The target was a bacterial inorganic diphosphatase: MSIDEDRDQLHRDGRCDVVVEIPRGSRNKYEASEDGEIWFDRRLGGPAGFPGDYGYVIGSDGEDGDALDALVLLEEATFPGVHMRCRVIGAFALQVGDIAETKLIVVPETDHHADHLQDLTDLPPAFLDELGAFFTAYRMLETVSVSVGERLDRAAALDVLVAGQG

The starting design was a 64-residue minibinder: SNLSAEELLRIAIENGLTPEEFKTELYAYIAENGYDAENAPIEFSLFKKLFTGFLREVYRRAQQ

Here is the predicted structure of the unmutated complex.
């Protein structure tokens, strides 16, 4: 189905389309280009793989000026670039400096094993605690990925690689 | 005590751990517990246990 369905109505109904960037279990983040090519972006700094597929919500705009992020609860990873229609069951709000970052918690709407999940309170409290700890640690450790002492040697820094493209 | 992971993390930050120190010490703690997170992601279901244990250790040291 085309992504040109009435997006505003989809969101008002509590449904959204997620493009996967980080498969469940992974620390690698990927990025899908407009042409459908999948590129490696970076390895994330935390010690744990993601607890679900993670990506952005198409046609959304969060408080930080970027698309909203969503964690898709599922048992088996999909792949970077997969488009998945989901139901929203809740969210975690994180405070980063002066900006709130919202992480939607969603389930695939066609995954009938998740039919019992309609709200965060349908998840075990221990699991919600695990998600909170994960997002807290992940966010803190992402900041560390901008590191001290990361000066490139002259060969790498001569930027012949990309900036010389004219 | 019954401090949450978020409260324990706040205490770790207040005791002067930089993000880089926090990451280094967390990975060292995980290695001491027999997992090599440098070379492969640990399972999510294990992470909370290790993370909470790490934060309790930092909290305990701050009690001096």
């Amino acid at each position: 189905m085309s992504i040109d369905e009435d997006r505003d109505q989809l969101h008002r109904d509590g449904r959204c389309d997620v493009v996967v960037e980080i498969p469940r279990g992974s620390r690698n983040k990927y990025e899908a280009s407009e042409d459908g090519e999948i590129w490696f972006d970076r390895r994330l700094g935390g010690p744990a793989g993601f607890p679900g597929d993670y990506g952005y919500v198409i046609g959304s705009d969060g408080e930080d000026g970027d698309a909203l992020d969503a964690l898709v609860l599922l048992e088996e990873a999909t792949f970077p670039g997969v488009h998945m229609r989901c139901r929203v069951i809740g969210a975690f709000a994180l405070q980063v400096g002066d900006i709130a970052e919202t992480k939607l918690i969603v389930v695939p709407e066609t995954d009938h094993h998740a039919d019992h999940l309609q709200d965060l309170t349908d998840l075990p409290p221990a699991f919600l605690d695990e998600l909170g700890a994960f997002f807290t640690a992940y966010r803190m450790l992402e900041t560390v990925s901008v590191s001290v002492g990361e000066r490139l040697d002259r060969a790498a820094a001569l930027d012949v690689l990309v900036a010389g493209q004219g | 005590s019954n401090l949450s992971a978020e409260e324990l993390l706040r205490i770790a930050i207040e005791n002067g751990l930089t993000p880089e120190e926090f990451k280094t010490e967390l990975y060292a703690y995980i290695a001491e517990n027999g997992y090599d997170a440098e070379n492969a992601p640990i399972e999510f279901s294990l992470f909370k246990k290790l993370f909470t244990g790490f934060l309790r250790e930092v909290y305990r040291r701050a009690q001096q």

The site combined a target loop around P47 and A48, the nearby R27 and R43, and a helix spanning D129 to L141. The binder set nonpolar side chains from three helices against this surface, while its loop residue I42 made backbone hydrogen bonds with target P47 and G49. All structures and binding effects here were computed, and none was tested experimentally. Each variant was made from the current lead, meaning the best design up to that point.

## Variant 1: E6D, F22Q, F44D, F47Y

Together, E6D, F22Q, F44D and F47Y appeared highly detrimental to predicted binding, and the start remained the lead. Binder E6 had been peripheral, but F22 had rested on target M140 and L141, and both F44 and F47 on target F134. The variant had no reliable pose. Making three nonpolar contacts more polar probably hurt, though no single mutation could be blamed.

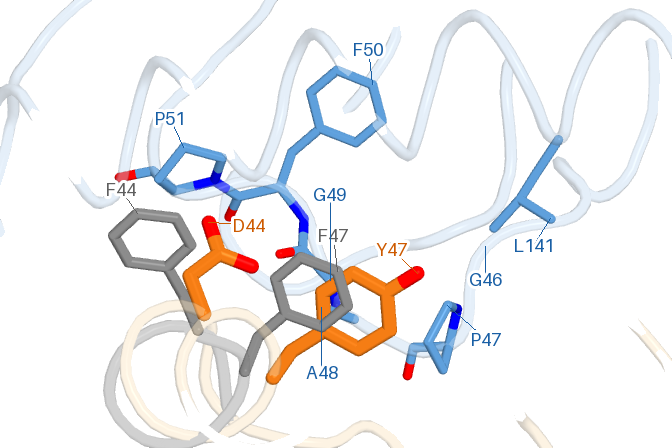
F44D and F47Y overlaid on the earlier pose near target P47, A48 and P51, with old side chains gray, new ones orange and target residues blue. Each close-up shows one of several predicted models, with close polar atoms joined by dashes; only those that persist from model to model count as bonds in the text.

## Variant 2: A37K

Computed against the current lead, A37K was strongly negative for binding. This loop alanine had touched target P47 and hydrogen-bonded through its backbone to target R27. The variant could not be placed with confidence, perhaps because a long, positive lysine suited neither the space nor the nearby arginines.

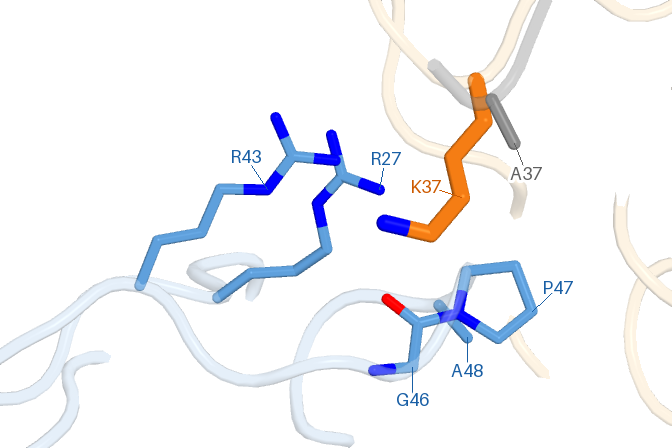
A37K overlaid on the earlier pose near target R27, R43 and P47.

## Variant 3: N39E

The N39E variant was predicted to bind about as well as the current lead and was not kept. Both side chains at this loop position only grazed target R27. Glutamate can pair with arginine, but no salt bridge formed here.

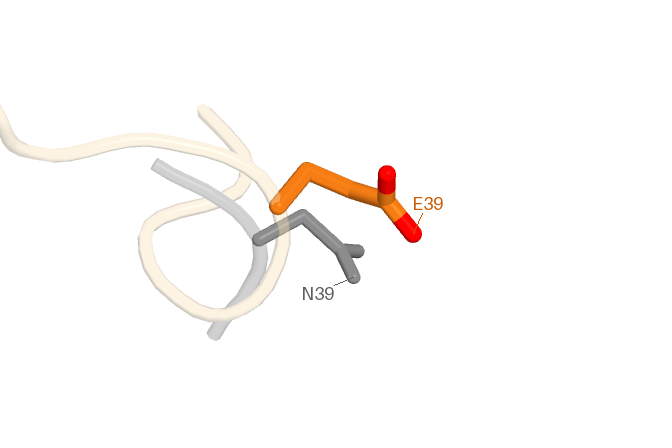
N39E, with no target residue close enough to draw.

## Variant 4: P41L

P41L appeared beneficial to predicted binding and was carried forward. The loop proline had leaned on target R27, and leucine reached target A48 as well, so extra nonpolar contact may have helped.

The interface also shifted elsewhere. Binder S4 met target D129, and binder E6 gained a salt bridge to target R151 while approaching the like-charged D129. Hydrogen bonds from binder Y27 to target G45 and binder A37 to target R27 were lost, as was binder I42's packing against target A48.

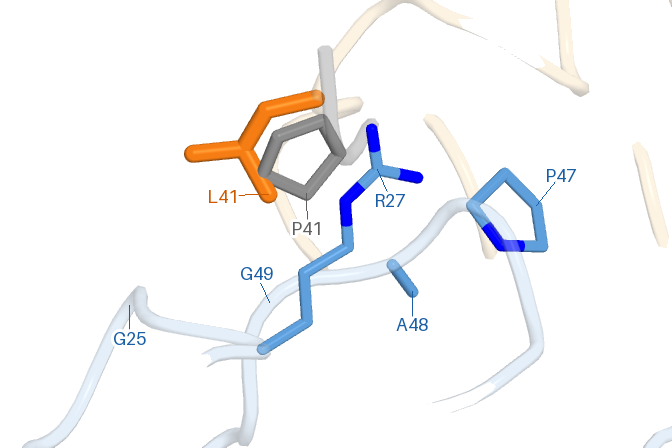
P41L beside target R27, P47 and A48.

## Variant 5: T18V

Against the current lead, T18V was computed to be sharply negative for binding. T18 had only brushed target M140, so its contacts did not explain why the variant lacked a dependable pose. A threonine just ahead of a helix can cap it through its hydroxyl, which valine lacks, but that role was conjecture here.

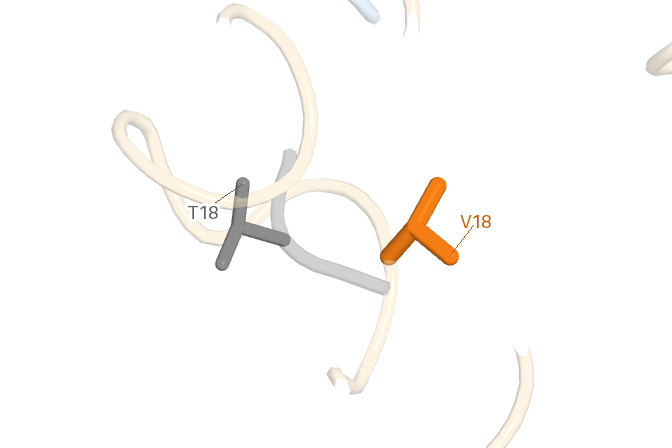
T18V, with no target residue within drawing range.

## Variant 6: E6I, I13F, L41D, F44I

The variant carrying E6I, I13F, L41D and F44I was a much weaker predicted binder than the current lead. Its placement was uncertain. E6I removed the charge that had paired with target R151, and L41D put a short acid where leucine had packed. I13F and F44I reshaped side chains that had met target M140 and target P51 and F134, respectively. Any of these could have contributed.

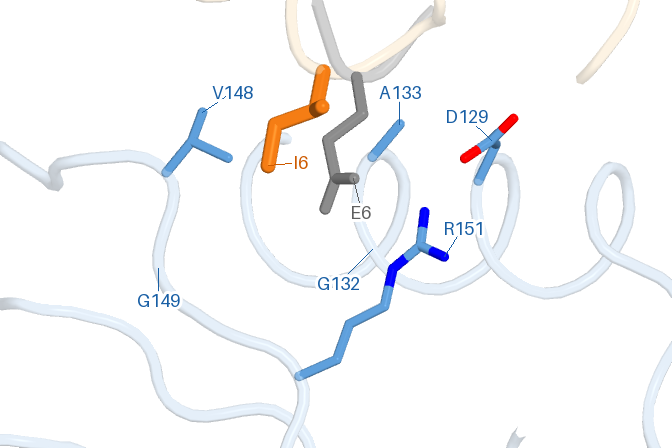
E6I overlaid on the earlier pose near target D129, V148 and R151.

## Variant 7: L26I

L26I looked very damaging to modeled binding. In the lead, this helix 2 leucine made only glancing contact with target L141, too little to explain why no convincing complex emerged. Isoleucine branches closer to the backbone and may have disturbed the binder's own helix packing.

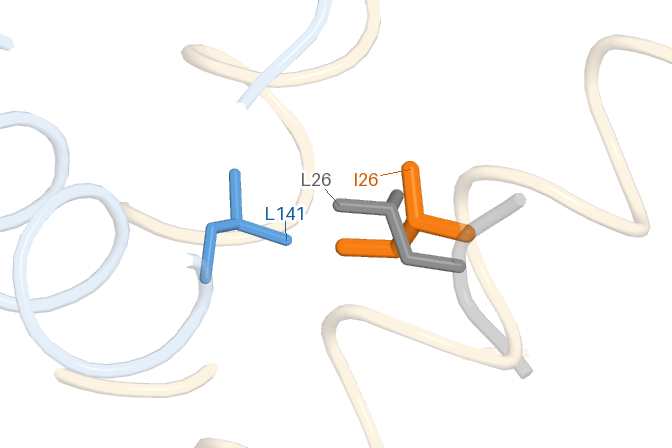
L26I overlaid on the earlier pose beside target L141.

## Variant 8: S4G, A5L, K23D, I42L

The computed effect of S4G, A5L, K23D and I42L was heavily negative relative to the current lead. Binder S4 had contacted target D129, A5 had been marginal, and K23 had lain against target L141. Binder I42 had paired backbones with the target loop. Leucine can make the same backbone bonds, so altered shape or the other mutations seemed likelier causes, but there was no trustworthy pose to check.

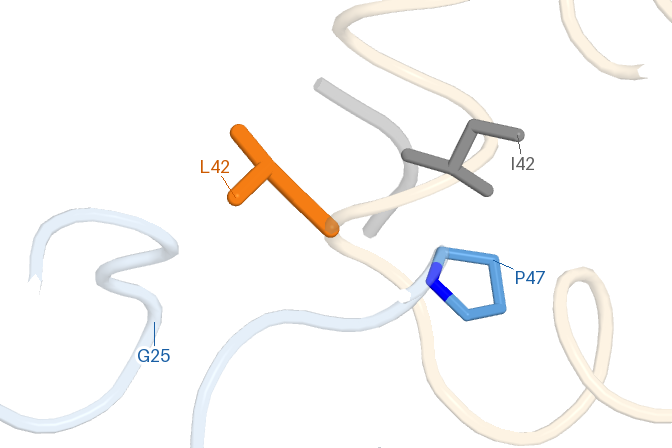
I42L beside target G25 and P47.

## Variant 9: R10E, F22R, L41R, F47Y

With R10E, F22R, L41R and F47Y, the binder was predicted to be far weaker than the current lead. No clear binding mode emerged. F22R put a charge where phenylalanine had covered target A137, M140 and L141, and L41R risked repelling target R27. R10E and F47Y altered side chains that had packed against target V148 and P47, respectively. Their effects could not be separated.

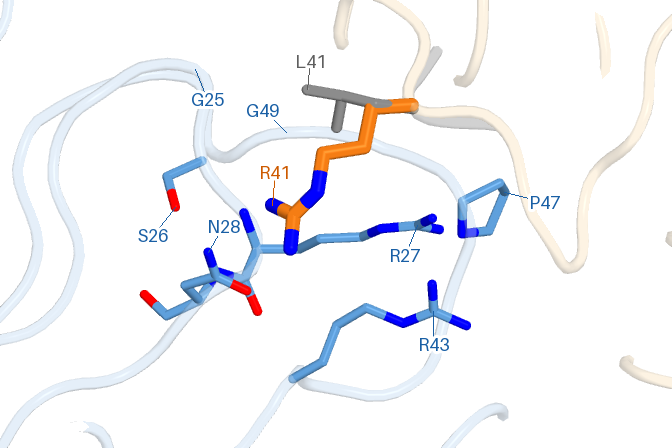
L41R overlaid on the earlier pose near target G25, R27 and R43.

## Variant 10: E6K, E20K, Y27R, K48M

E6K, E20K, Y27R and K48M together appeared severely detrimental to predicted binding. Binder E6 and K48 had formed salt bridges with target R151 and E130, and binder Y27 had engaged target G46 and P47, while E20 hardly reached the target. The new pose was unresolved. Added positive charge near the target's arginines and loss of the tyrosine ring were both plausible causes.

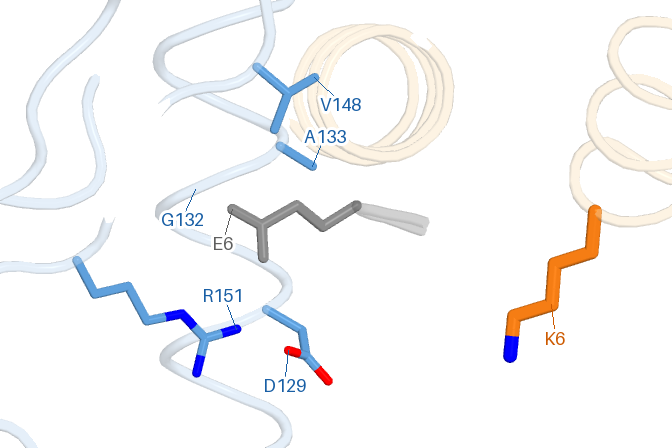
E6K overlaid on the earlier pose near target D129 and R151.

## Variant 11: L41E

Computed against the current lead, L41E came out strongly negative for binding. Leucine had packed against target R27 and A48, whereas glutamate held no consistent contact. Target P47 also lost its packing with binder A37 and its backbone bond to binder I42. New hydrogen bonds from binder Y27 to target G45 and binder E38 to target R27 evidently did not compensate. Even beside an arginine, packing seemed to matter more here than opposite charge.

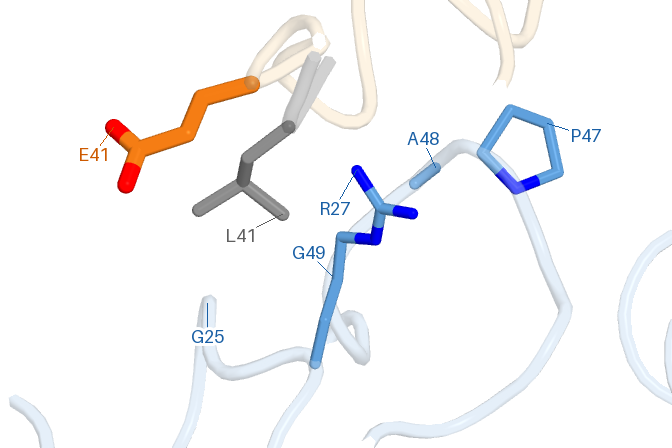
L41E beside target R27, P47 and A48.

## Variant 12: E20H, F22Y, Y27V, A40Y

The E20H, F22Y, Y27V and A40Y variant was modeled as a much poorer binder than the current lead. It found no credible position on the target. F22Y added a hydroxyl facing a nonpolar patch, and Y27V removed the side chain that had bonded to the backbone of target G46. Either could have hurt, as could the changes at the barely engaged binder E20 and A40.

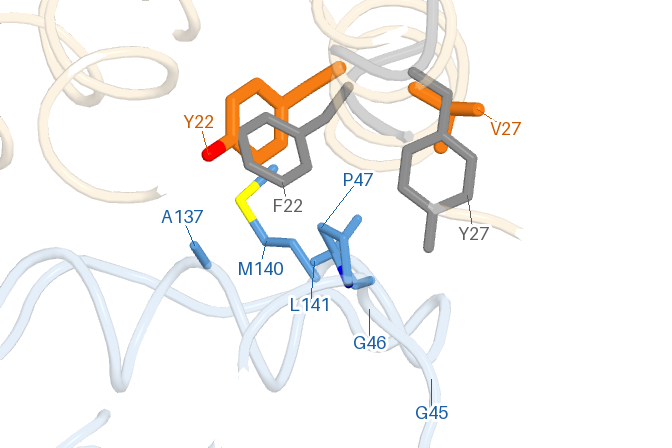
F22Y and Y27V overlaid on the earlier pose near target G46, P47, M140 and L141.

## Variant 13: E38H

E38H appeared very harmful to predicted binding. E38 had hydrogen-bonded to target R43 through its backbone, which histidine could also do, so that contact did not explain the lack of a well-defined pose. The acid may have offered longer-range attraction to target R27 and R43.

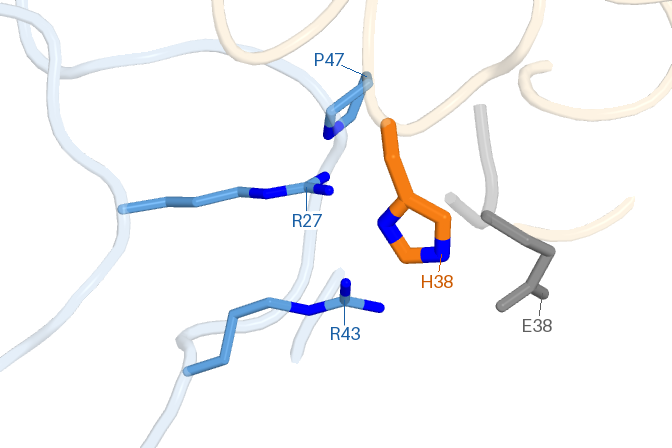
E38H overlaid on the earlier pose near target R27, R43 and P47.

## Variant 14: F51L

Compared with the current lead, F51L was computed to be strongly positive for binding, and it was kept alongside P41L. Both side chains sat against target A133 and A137 from helix 3. Elsewhere, binder E6 gained contact with target G132, and binder L9 traded target V148 for A137. Against two small alanines, the less bulky leucine may have let the helices settle together better.

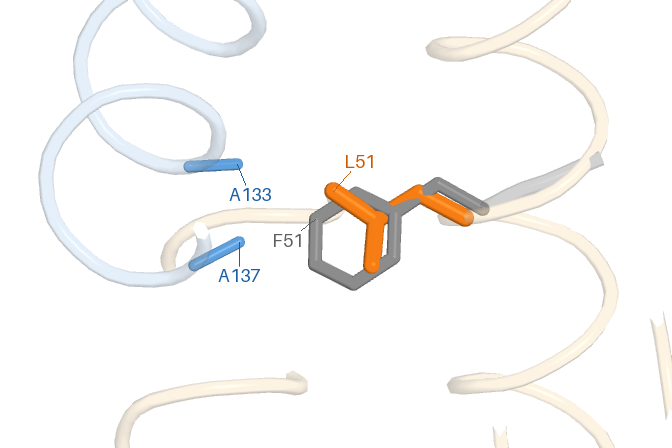
F51L beside target A133 and A137.

## Variant 15: S4D, F22I, F47H, L51V

The variant with S4D, F22I, F47H and L51V was expected to bind far more weakly than the current lead. It gave no dependable complex. S4D put an acid near target D129, and F47H made a ring polar where it had met target P47, A48 and F134. F22I and L51V shrank side chains facing the target helix. Repulsion and poorer packing may have combined.

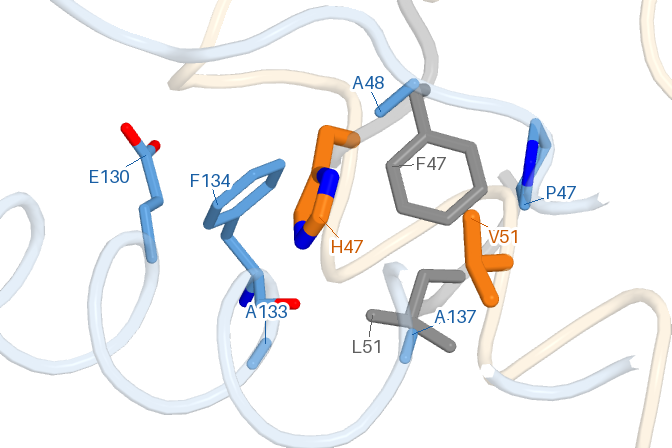
F47H and L51V near target P47, A48, A133, F134 and A137.

## Variant 16: F47L

F47L appeared highly detrimental to modeled binding. The helix 3 phenylalanine had bridged P47 and A48 of the target loop and F134 of the target helix, and with leucine the pose became uncertain. Since leucine is also nonpolar, the ring's size and shape probably mattered.

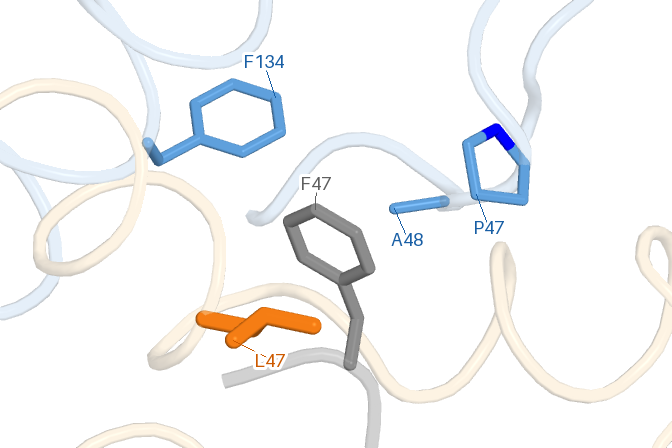
F47L overlaid on the earlier pose near target P47, A48 and F134.

## Variant 17: E6A, A40D, L41Y, K48I

Computed against the current lead, E6A, A40D, L41Y and K48I were jointly positive for binding, and all were kept. Binder Y41 retained contact with target R27, added packing against target G25 and G49, and hydrogen-bonded to the G25 backbone. Binder A6 lay against target D129 and A133, shedding both the like-charge approach to D129 and the salt bridge to target R151.

Binder D40 preserved alanine's backbone bond to target R27, and binder I48 still touched target E130 without lysine's salt bridge. Binder L26 lost contact with target L141. Better loop contact and less repulsion may have outweighed the losses, but no mutation was tested alone.

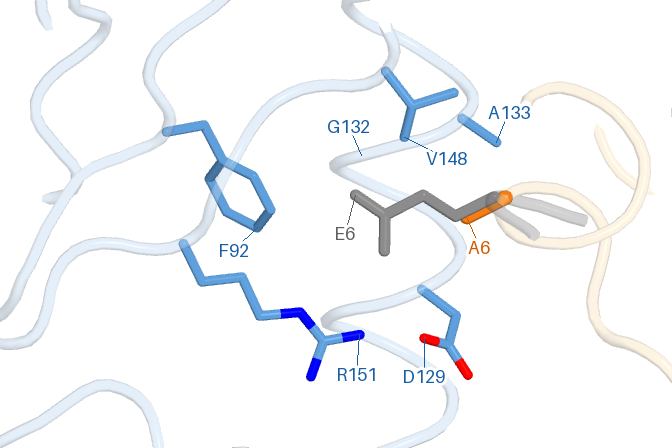
E6A near target D129, A133 and R151.

## What the predictions favored

The best design carried E6A, A40D, P41Y, K48I and F51L, and was predicted to bind far better than the start: SNLSAAELLRIAIENGLTPEEFKTELYAYIAENGYDAENDYIEFSLFIKLLTGFLREVYRRAQQ

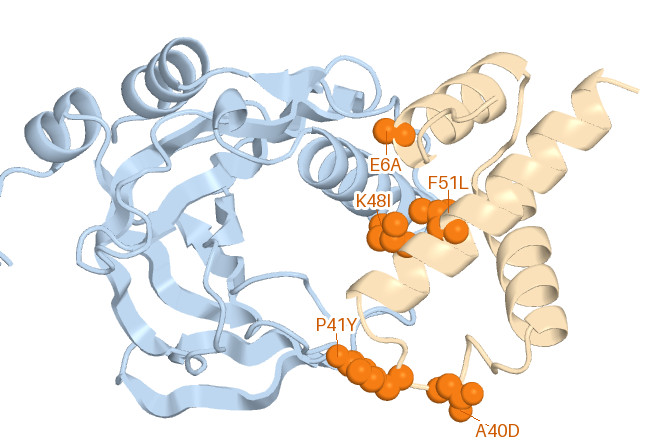
The final complex, with the target pale blue, the binder pale orange and side chains that differ from the start as orange spheres.

Along the target helix, the predictions favored nonpolar side chains of well-matched size. Single mutations supported leucine over phenylalanine at binder position 51, facing target A133 and A137, but phenylalanine over leucine at position 47, spanning the target's loop and helix. Binder F22 covered target M140 and L141, and binder F44 met target P51 and F134, though these two were only ever changed in combinations.

At the target loop, the favored design kept binder I42's backbone bonds to target P47 and G49, with binder Y27 alongside. Binder position 41 did best with a sizeable uncharged side chain against target R27, either leucine or, together with other mutations, tyrosine.

The predictions argued against lysine at binder position 37, glutamate at 41 and, less directly, polar replacements for the interface phenylalanines. They also favored leaving binder T18, L26 and E38 alone, since single mutations there were costly despite slight or backbone-only contact with the target.